The target is a winged helix-turn-helix transcriptional regulator from Thermoplasmata: MKEDNFVEKLQEEIEVMERHLKMLTIIRKEGPIGIIKLSEITGFPAHKVRYSLRILESSGLIRPSVNGAVVTEKTEEFINQFRNILNKLVERLQNLEKSLLPR

The starting antibody Fv, numbered sequentially along VH and along VL, is: VH: QVQLVQSGAEVKKPGASVKVSCKGSGYNFAESAIHWVRQAPGQRLEWIGEIDILDLYKKYNQKFKGRVTLTVDISASTAYMELSSLRSEDTAVYYCARDFFFITGEIWGQGTLVTVSS VL: DVVMTQSPLSLPVTPGEPASISCRSSQSLRFINGNSFLNWYLQKPGQSPQLLIYGASNRYSGVPDRFSGSGSGTDFTLKISRVEAEDVGVYYCMQDFQSPYTFGQGTKVEIK

Predicted structure:
Amino acid sequence: MKEDNFVEKLQEEIEVMERHLKMLTIIRKEGPIGIIKLSEITGFPAHKVRYSLRILESSGLIRPSVNGAVVTEKTEEFINQFRNILNKLVERLQNLEKSLLPR
Amino acid sequence: QVQLVQSGAEVKKPGASVKVSCKGSGYNFAESAIHWVRQAPGQRLEWIGEIDILDLYKKYNQKFKGRVTLTVDISASTAYMELSSLRSEDTAVYYCARDFFFITGEIWGQGTLVTVSS
Amino acid sequence: DVVMTQSPLSLPVTPGEPASISCRSSQSLRFINGNSFLNWYLQKPGQSPQLLIYGASNRYSGVPDRFSGSGSGTDFTLKISRVEAEDVGVYYCMQDFQSPYTFGQGTKVEIK
């Protein structure tokens, strides 16, 4: 496909989203937790961990503490709502496949 | 007390190199990245690059590509910036700045004046 | 590169009066979560820069509440509700959204 660059960018964005959610899940379970430990647990390099923490903090889902990152009350709200958002996205992607992509 | 302490002022001739050190104390140095920023007289601040201390991942402003090298001695809690092939327009105060967890440049070193003159 | 443009470049103020500094970026700094990656720094005479505001609107620890940041996307404002003598210096906006990170020209705030 001439636009493999477009599909590759979408896949990269999904991978970044997955990394953010994995960080959030671990912080929720193991927090307070620092970058060194997060990198060790996840296998991601520290600079990617640091980027994910910036995004999660800017989203209000985590905050710093003296002993590392901790989740906020927004994290519990986000998780409760996330299933519904994800289900809608999956439905949209299934509809895209069925209606717009020929066999 | 969290501090970044830089090496002293340098006077160099065109074509030489300079290596500025930045020692971190009062925190776990490996949890941070170090940014390097310079300020020429009467000019705005200019980002040179960054190094993530733990995994040694580096980003450079392409303006300096090929002339700047960022390194770390983790055991000494010290980051280094080396600028080669110096020209008079490289005369500036060079700063290191900490990125700890979430925030770029929340703590800065005191600055290192580098003067390049014939 | 993202070009950061500040106005005014010089801002004489009277102590006790408000001050406002504008910062505009050549492209959006807004991430998909709605937040913008824009920081404000103060460089007092003879000192290194110090952080005031990160993420467009969050005051850094220890920064007086007379400082506030606002804006999103490409247009940002730093406000000082009541200027004090210790607030003199050069104020910089900086984007940390896209490499290379770039600064505005600076706004010199000084007492009339």

The structures and binding effects here are all model predictions, so experiments might show something different.

Would you expect VH F101→L to loosen this binder's hold on the target?

No, it is predicted to tighten it greatly, and this variant becomes the baseline. In CDR-H3, the phenylalanine lies against target G34, I35 and G68. Leucine instead meets P64 and G68, and its backbone hydrogen-bonds to target R50. The smaller side chain may let the loop settle better, although VL N33 loses its hydrogen bonds to target S58 and S59.

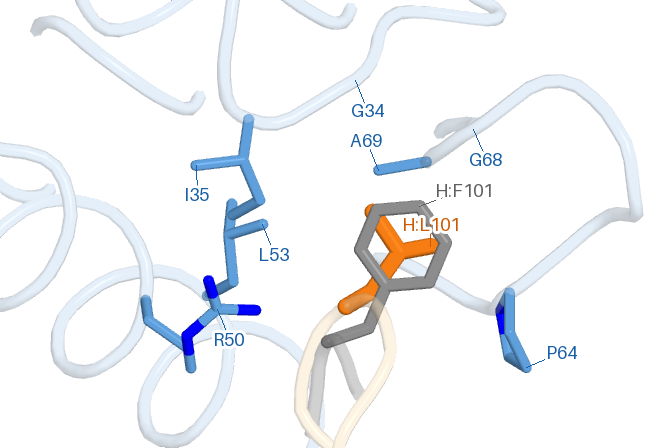
VH F101→L is shown with the old side chain gray, the new one orange, and target residues including I35, R50, P64 and G68 blue. Here and below, any dashes link polar atoms that lie close in one sampled model; the text follows the consensus of the predictions, so the two can differ.

What is the expected affinity change for VH D55→M + VH T104→I + VL Y54→L?

A large predicted decrease, so the baseline stays. In the baseline, VH D55 hydrogen-bonds to target H47 and the backbone of A46 and H47, while the other two residues only graze the target. Methionine cannot replace those bonds, a plausible cost, but the variant has no reliable modelled pose and the mutations are not separated.

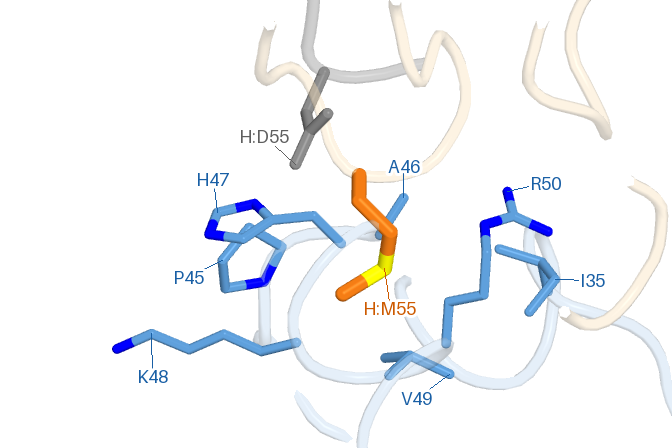
VH D55→M is overlaid on the baseline pose near target P45, A46 and H47.

If we make VL F37→R, do we lose affinity?

No, predicted affinity is about the same, and the baseline is kept. Arginine in this CDR-L1 position still rests against target R54 and adds a salt bridge to target E57. It also puts like charges close together, and VL D96 loses its salt bridge to R54, so gains and losses may cancel.

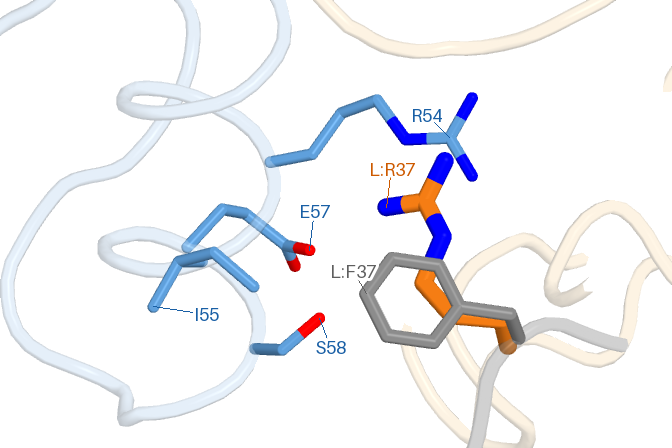
VL F37→R appears beside target R54, E57 and S58.

If you tried VH D52→S, what outcome for binding would you anticipate?

A steep predicted decline, so aspartate stays. This CDR-H2 residue touches target A46 and H47 and forms a salt bridge with R50. Serine offers just a hydrogen bond to R50, and the backbones of VH F100 and L101 lose theirs to it. The target arginine appears to favor a negatively charged partner here.

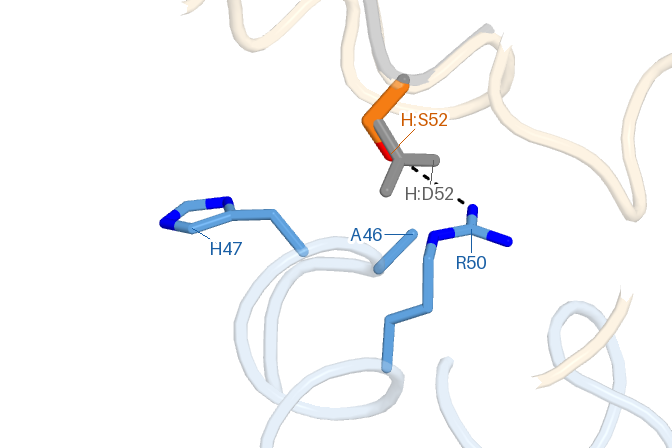
VH D52→S is drawn with target A46, H47 and R50.

What happens to binding in the VH F102→L variant?

It is predicted to drop sharply, and the mutation is set aside. The CDR-H3 phenylalanine nestles among target L53, R54, E57 and P64. Leucine is also hydrophobic, but probably cannot fill this patch as a broad, flat ring does. The variant cannot be placed with confidence, leaving its own contacts unknown.

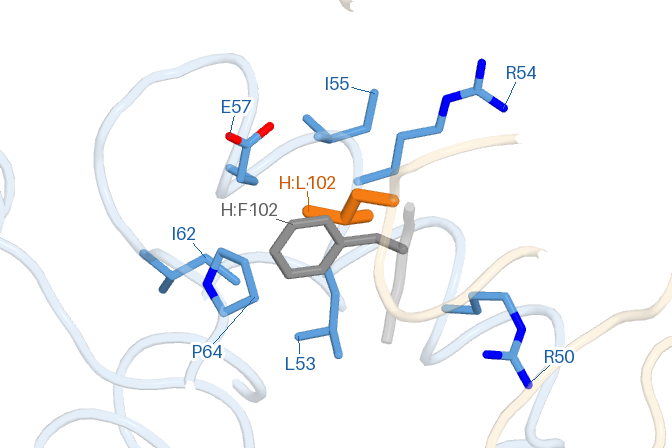
VH F102→L is shown among target L53, R54, E57 and P64.

Would VH D52→E + VL F37→R bind the target less well than the baseline?

No, it is predicted to bind better, and both mutations enter the baseline. Glutamate keeps the contacts with target A46, H47 and R50, arginine again pairs with target E57, and VH F102 now also reaches target I62 and R63. Since VL F37→R alone changes little, the gain plausibly comes from glutamate's longer reach or from the two together.

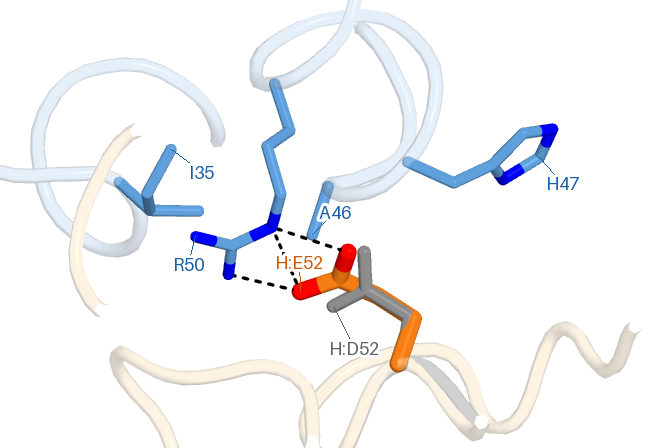
VH D52→E appears next to target A46, H47 and R50.

Would you expect VH N28→R + VH E52→W + VH F102→N to loosen the binder's hold?

Yes, the modelled hold is far looser, and none is kept. VH N28 only brushes target I36, but the other mutations remove the acid paired with target R50 and the ring lying between target L53 and P64. Either loss could matter, though there is no dependable pose to confirm it.

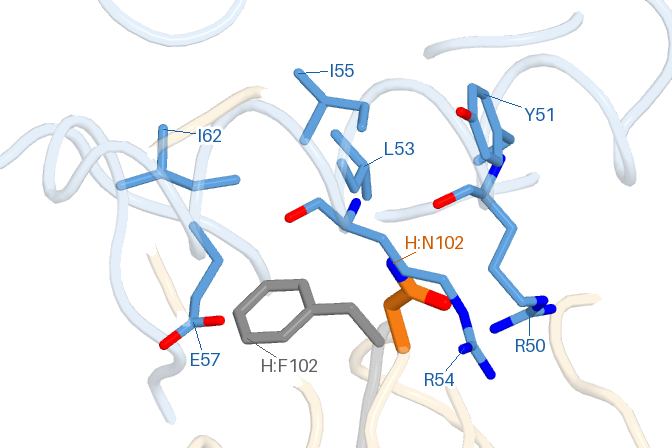
VH F102→N is superimposed on the baseline pose near target L53, R54, E57 and I62.

What is the expected affinity change for the VL Y54→H variant?

None to speak of is predicted, so tyrosine remains. This framework residue leans on target P64, whereas histidine merely skims target E57. The tyrosine's contact therefore seems to contribute little.

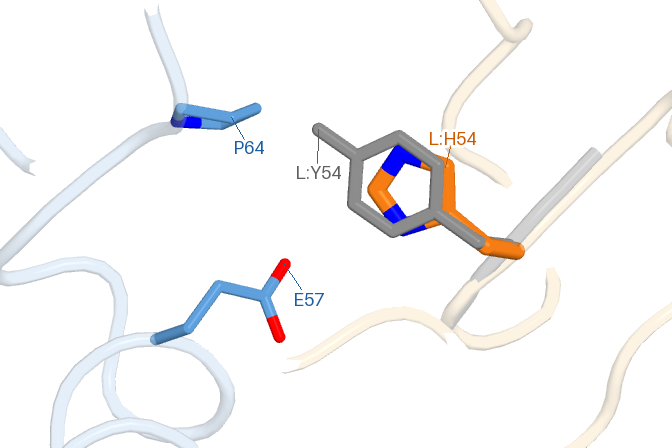
VL Y54→H is drawn beside target E57 and P64.

If we make VH S32→Y + VH E52→L + VH L101→W, do we lose affinity?

Yes, computed affinity falls a long way, and the baseline stands. VH S32 scarcely meets target R50, but leucine at VH 52 removes a salt bridge to that arginine, and tryptophan adds bulk where VH L101 fits against target P64 and G68. Without a trustworthy pose, lost charge and crowding remain inferences.

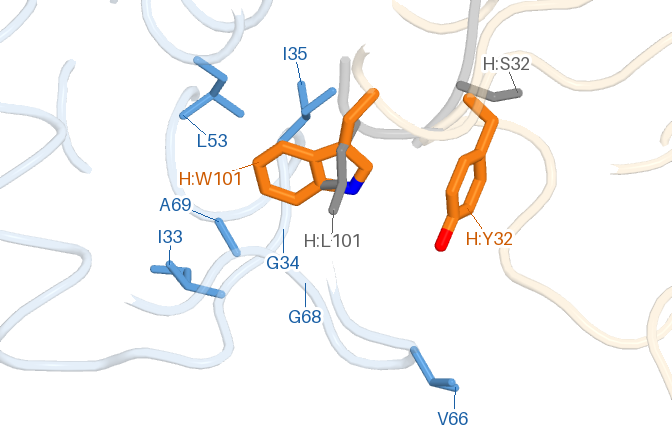
VH L101→W + VH S32→Y are shown with target G34, I35, L53 and G68.

If you tried VH E31→Y + VH I103→W, what outcome would you anticipate?

A large decline in predicted binding, so neither is adopted. In CDR-H1, VH E31 hydrogen-bonds to the backbone of target I35 and I36. Tyrosine still touches I36 but loses those bonds. Tryptophan makes fuller contact with target P64 than isoleucine does. The lost bonds are the likelier cause, though neither mutation is tested alone.

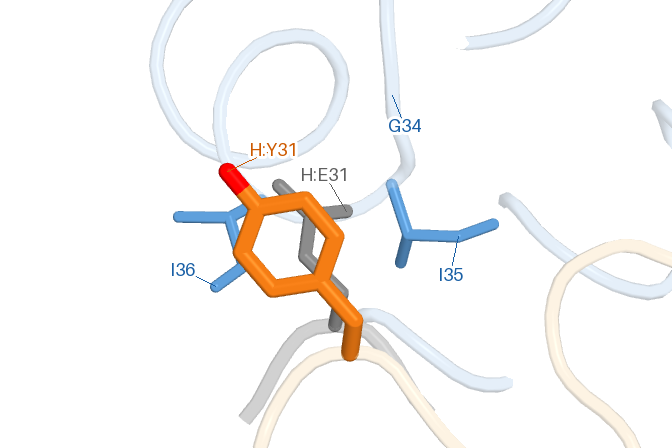
VH E31→Y appears alongside target G34, I35 and I36.

What happens to binding in the VH E52→H + VL F31→L variant?

It is expected to go down substantially, leaving the baseline in place. Histidine replaces the salt bridge to target R50 with a hydrogen bond, while leucine keeps target I55 but loses S58. The salt bridge from VL D96 to target R54 also disappears. The result fits a need for an acid at VH 52 without isolating it.

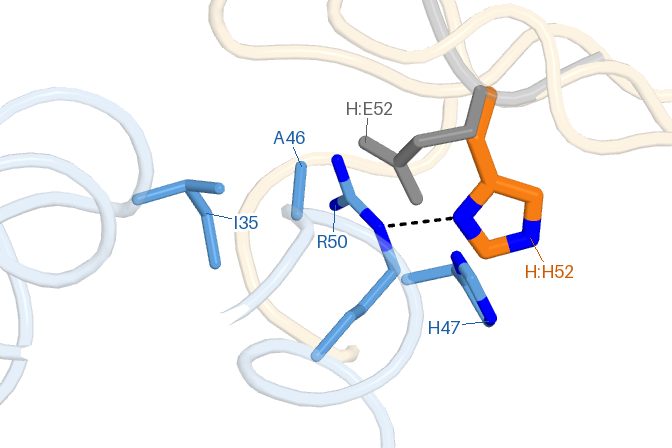
VH E52→H is drawn near target A46, H47 and R50.

Would VH L56→G + VL F31→I bind less well than the baseline?

No, it is predicted to bind about as well, and the baseline is unchanged. VH 56 has no lasting target contact with either side chain, and isoleucine covers target I55 and S58 as phenylalanine does. An aromatic ring seems unnecessary at VL 31.

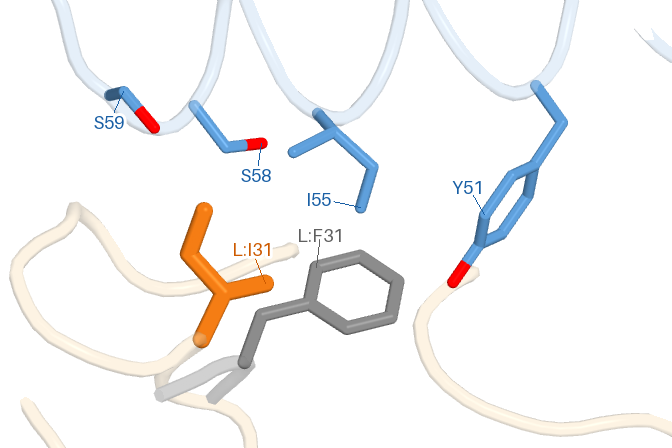
VL F31→I is shown beside target I55 and S58.

Would you expect VL F31→V + VL N33→G + VL A56→V to loosen the hold?

No, the predicted hold tightens, and all three join the baseline. VL V31 preserves the contacts with target I55 and S58, VL G33 just reaches target S59, and VL V56 makes no steady contact. VL R37 gains a hydrogen bond to S58, but it also does so in the preceding variant, so the contacts do not clearly explain the gain.

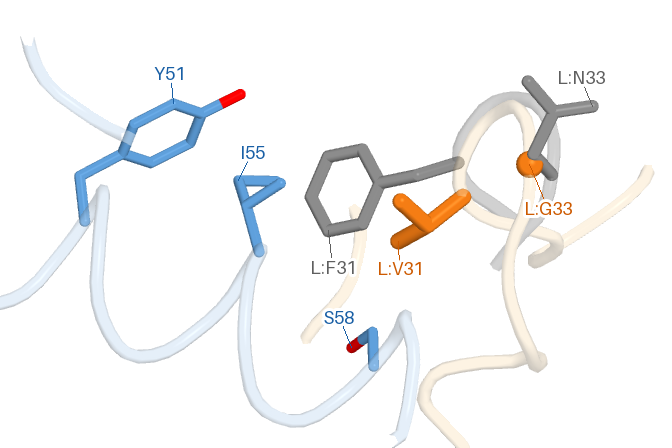
VL F31→V + VL N33→G appear with target Y51, I55 and S58.

What is the expected affinity change for VH S32→W + VH F100→D + VL G34→Q?

A large computed decrease, and none is carried forward. Tryptophan, like serine, hardly touches target R50, and glutamine gains contact with target S58. However, R50 loses its backbone hydrogen bonds with VH 99 and 100 and its salt bridge with VH D99. Disruption of that network is a likely cause, though no single mutation can be blamed.

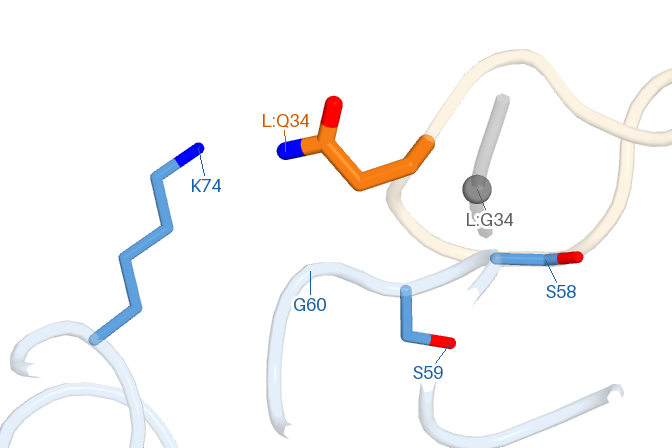
VL G34→Q is drawn near target S58, S59 and G60.

If we make VH L54→V + VH F102→Y + VL N35→Y, do we lose affinity?

Yes, predicted affinity falls heavily, so the baseline holds. The shorter valine loses target I36 and most of its contact with A46, and VH Y102 no longer meets target R63. VL Y35 lies against target S58 and S59 but gives up a backbone-to-backbone hydrogen bond with S58. These losses may add up.

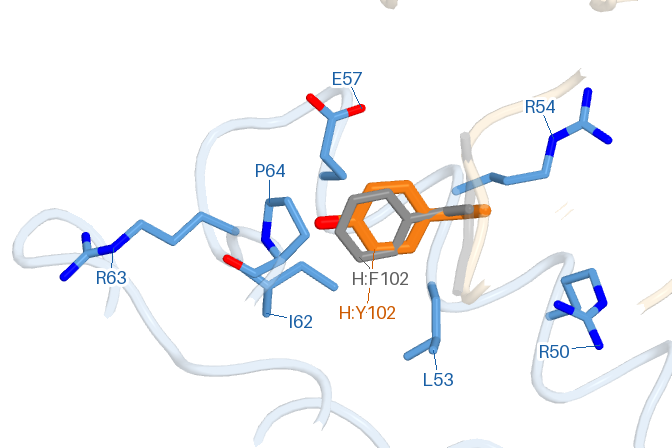
VH F102→Y is shown amid target L53, R54, E57, R63 and P64.

Which design comes out best overall?

It carries VH D52→E + VH F101→L + VL F31→V + VL N33→G + VL F37→R + VL A56→V. Its interface is confidently modelled, and it is predicted to bind far better than the start.

Its sequence is: VH: QVQLVQSGAEVKKPGASVKVSCKGSGYNFAESAIHWVRQAPGQRLEWIGEIEILDLYKKYNQKFKGRVTLTVDISASTAYMELSSLRSEDTAVYYCARDFLFITGEIWGQGTLVTVSS VL: DVVMTQSPLSLPVTPGEPASISCRSSQSLRVIGGNSRLNWYLQKPGQSPQLLIYGVSNRYSGVPDRFSGSGSGTDFTLKISRVEAEDVGVYYCMQDFQSPYTFGQGTKVEIK

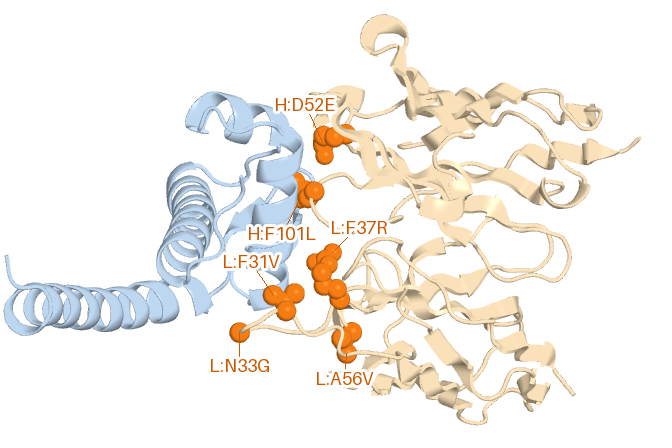
The whole complex shows the target in pale blue, the binder in pale orange, and side chains that differ from the start as orange spheres.

What does this target want from a binder?

The predictions favor surrounding target R50 with acids at VH 52 and 99 and backbone hydrogen bonds from VH 99 to 101. They also favor keeping VH E31 and D55, which hydrogen-bond to the target backbone at I35 and I36 and at A46 and H47, respectively.

Hydrophobic size appears to matter: leucine is preferred to phenylalanine at VH 101, and the reverse holds at VH 102. Along the target helix from R54 to S58, the best design uses VL D96 against R54, a modest hydrophobic side chain at VL 31 against I55, and VL R37 against E57.

The predictions argue against removing the charge at VH 52 or shrinking VH F102. Less directly, since the evidence comes from combined mutations, they discourage replacing VH E31 or D55 or disturbing the CDR-H3 backbone contacts with target R50.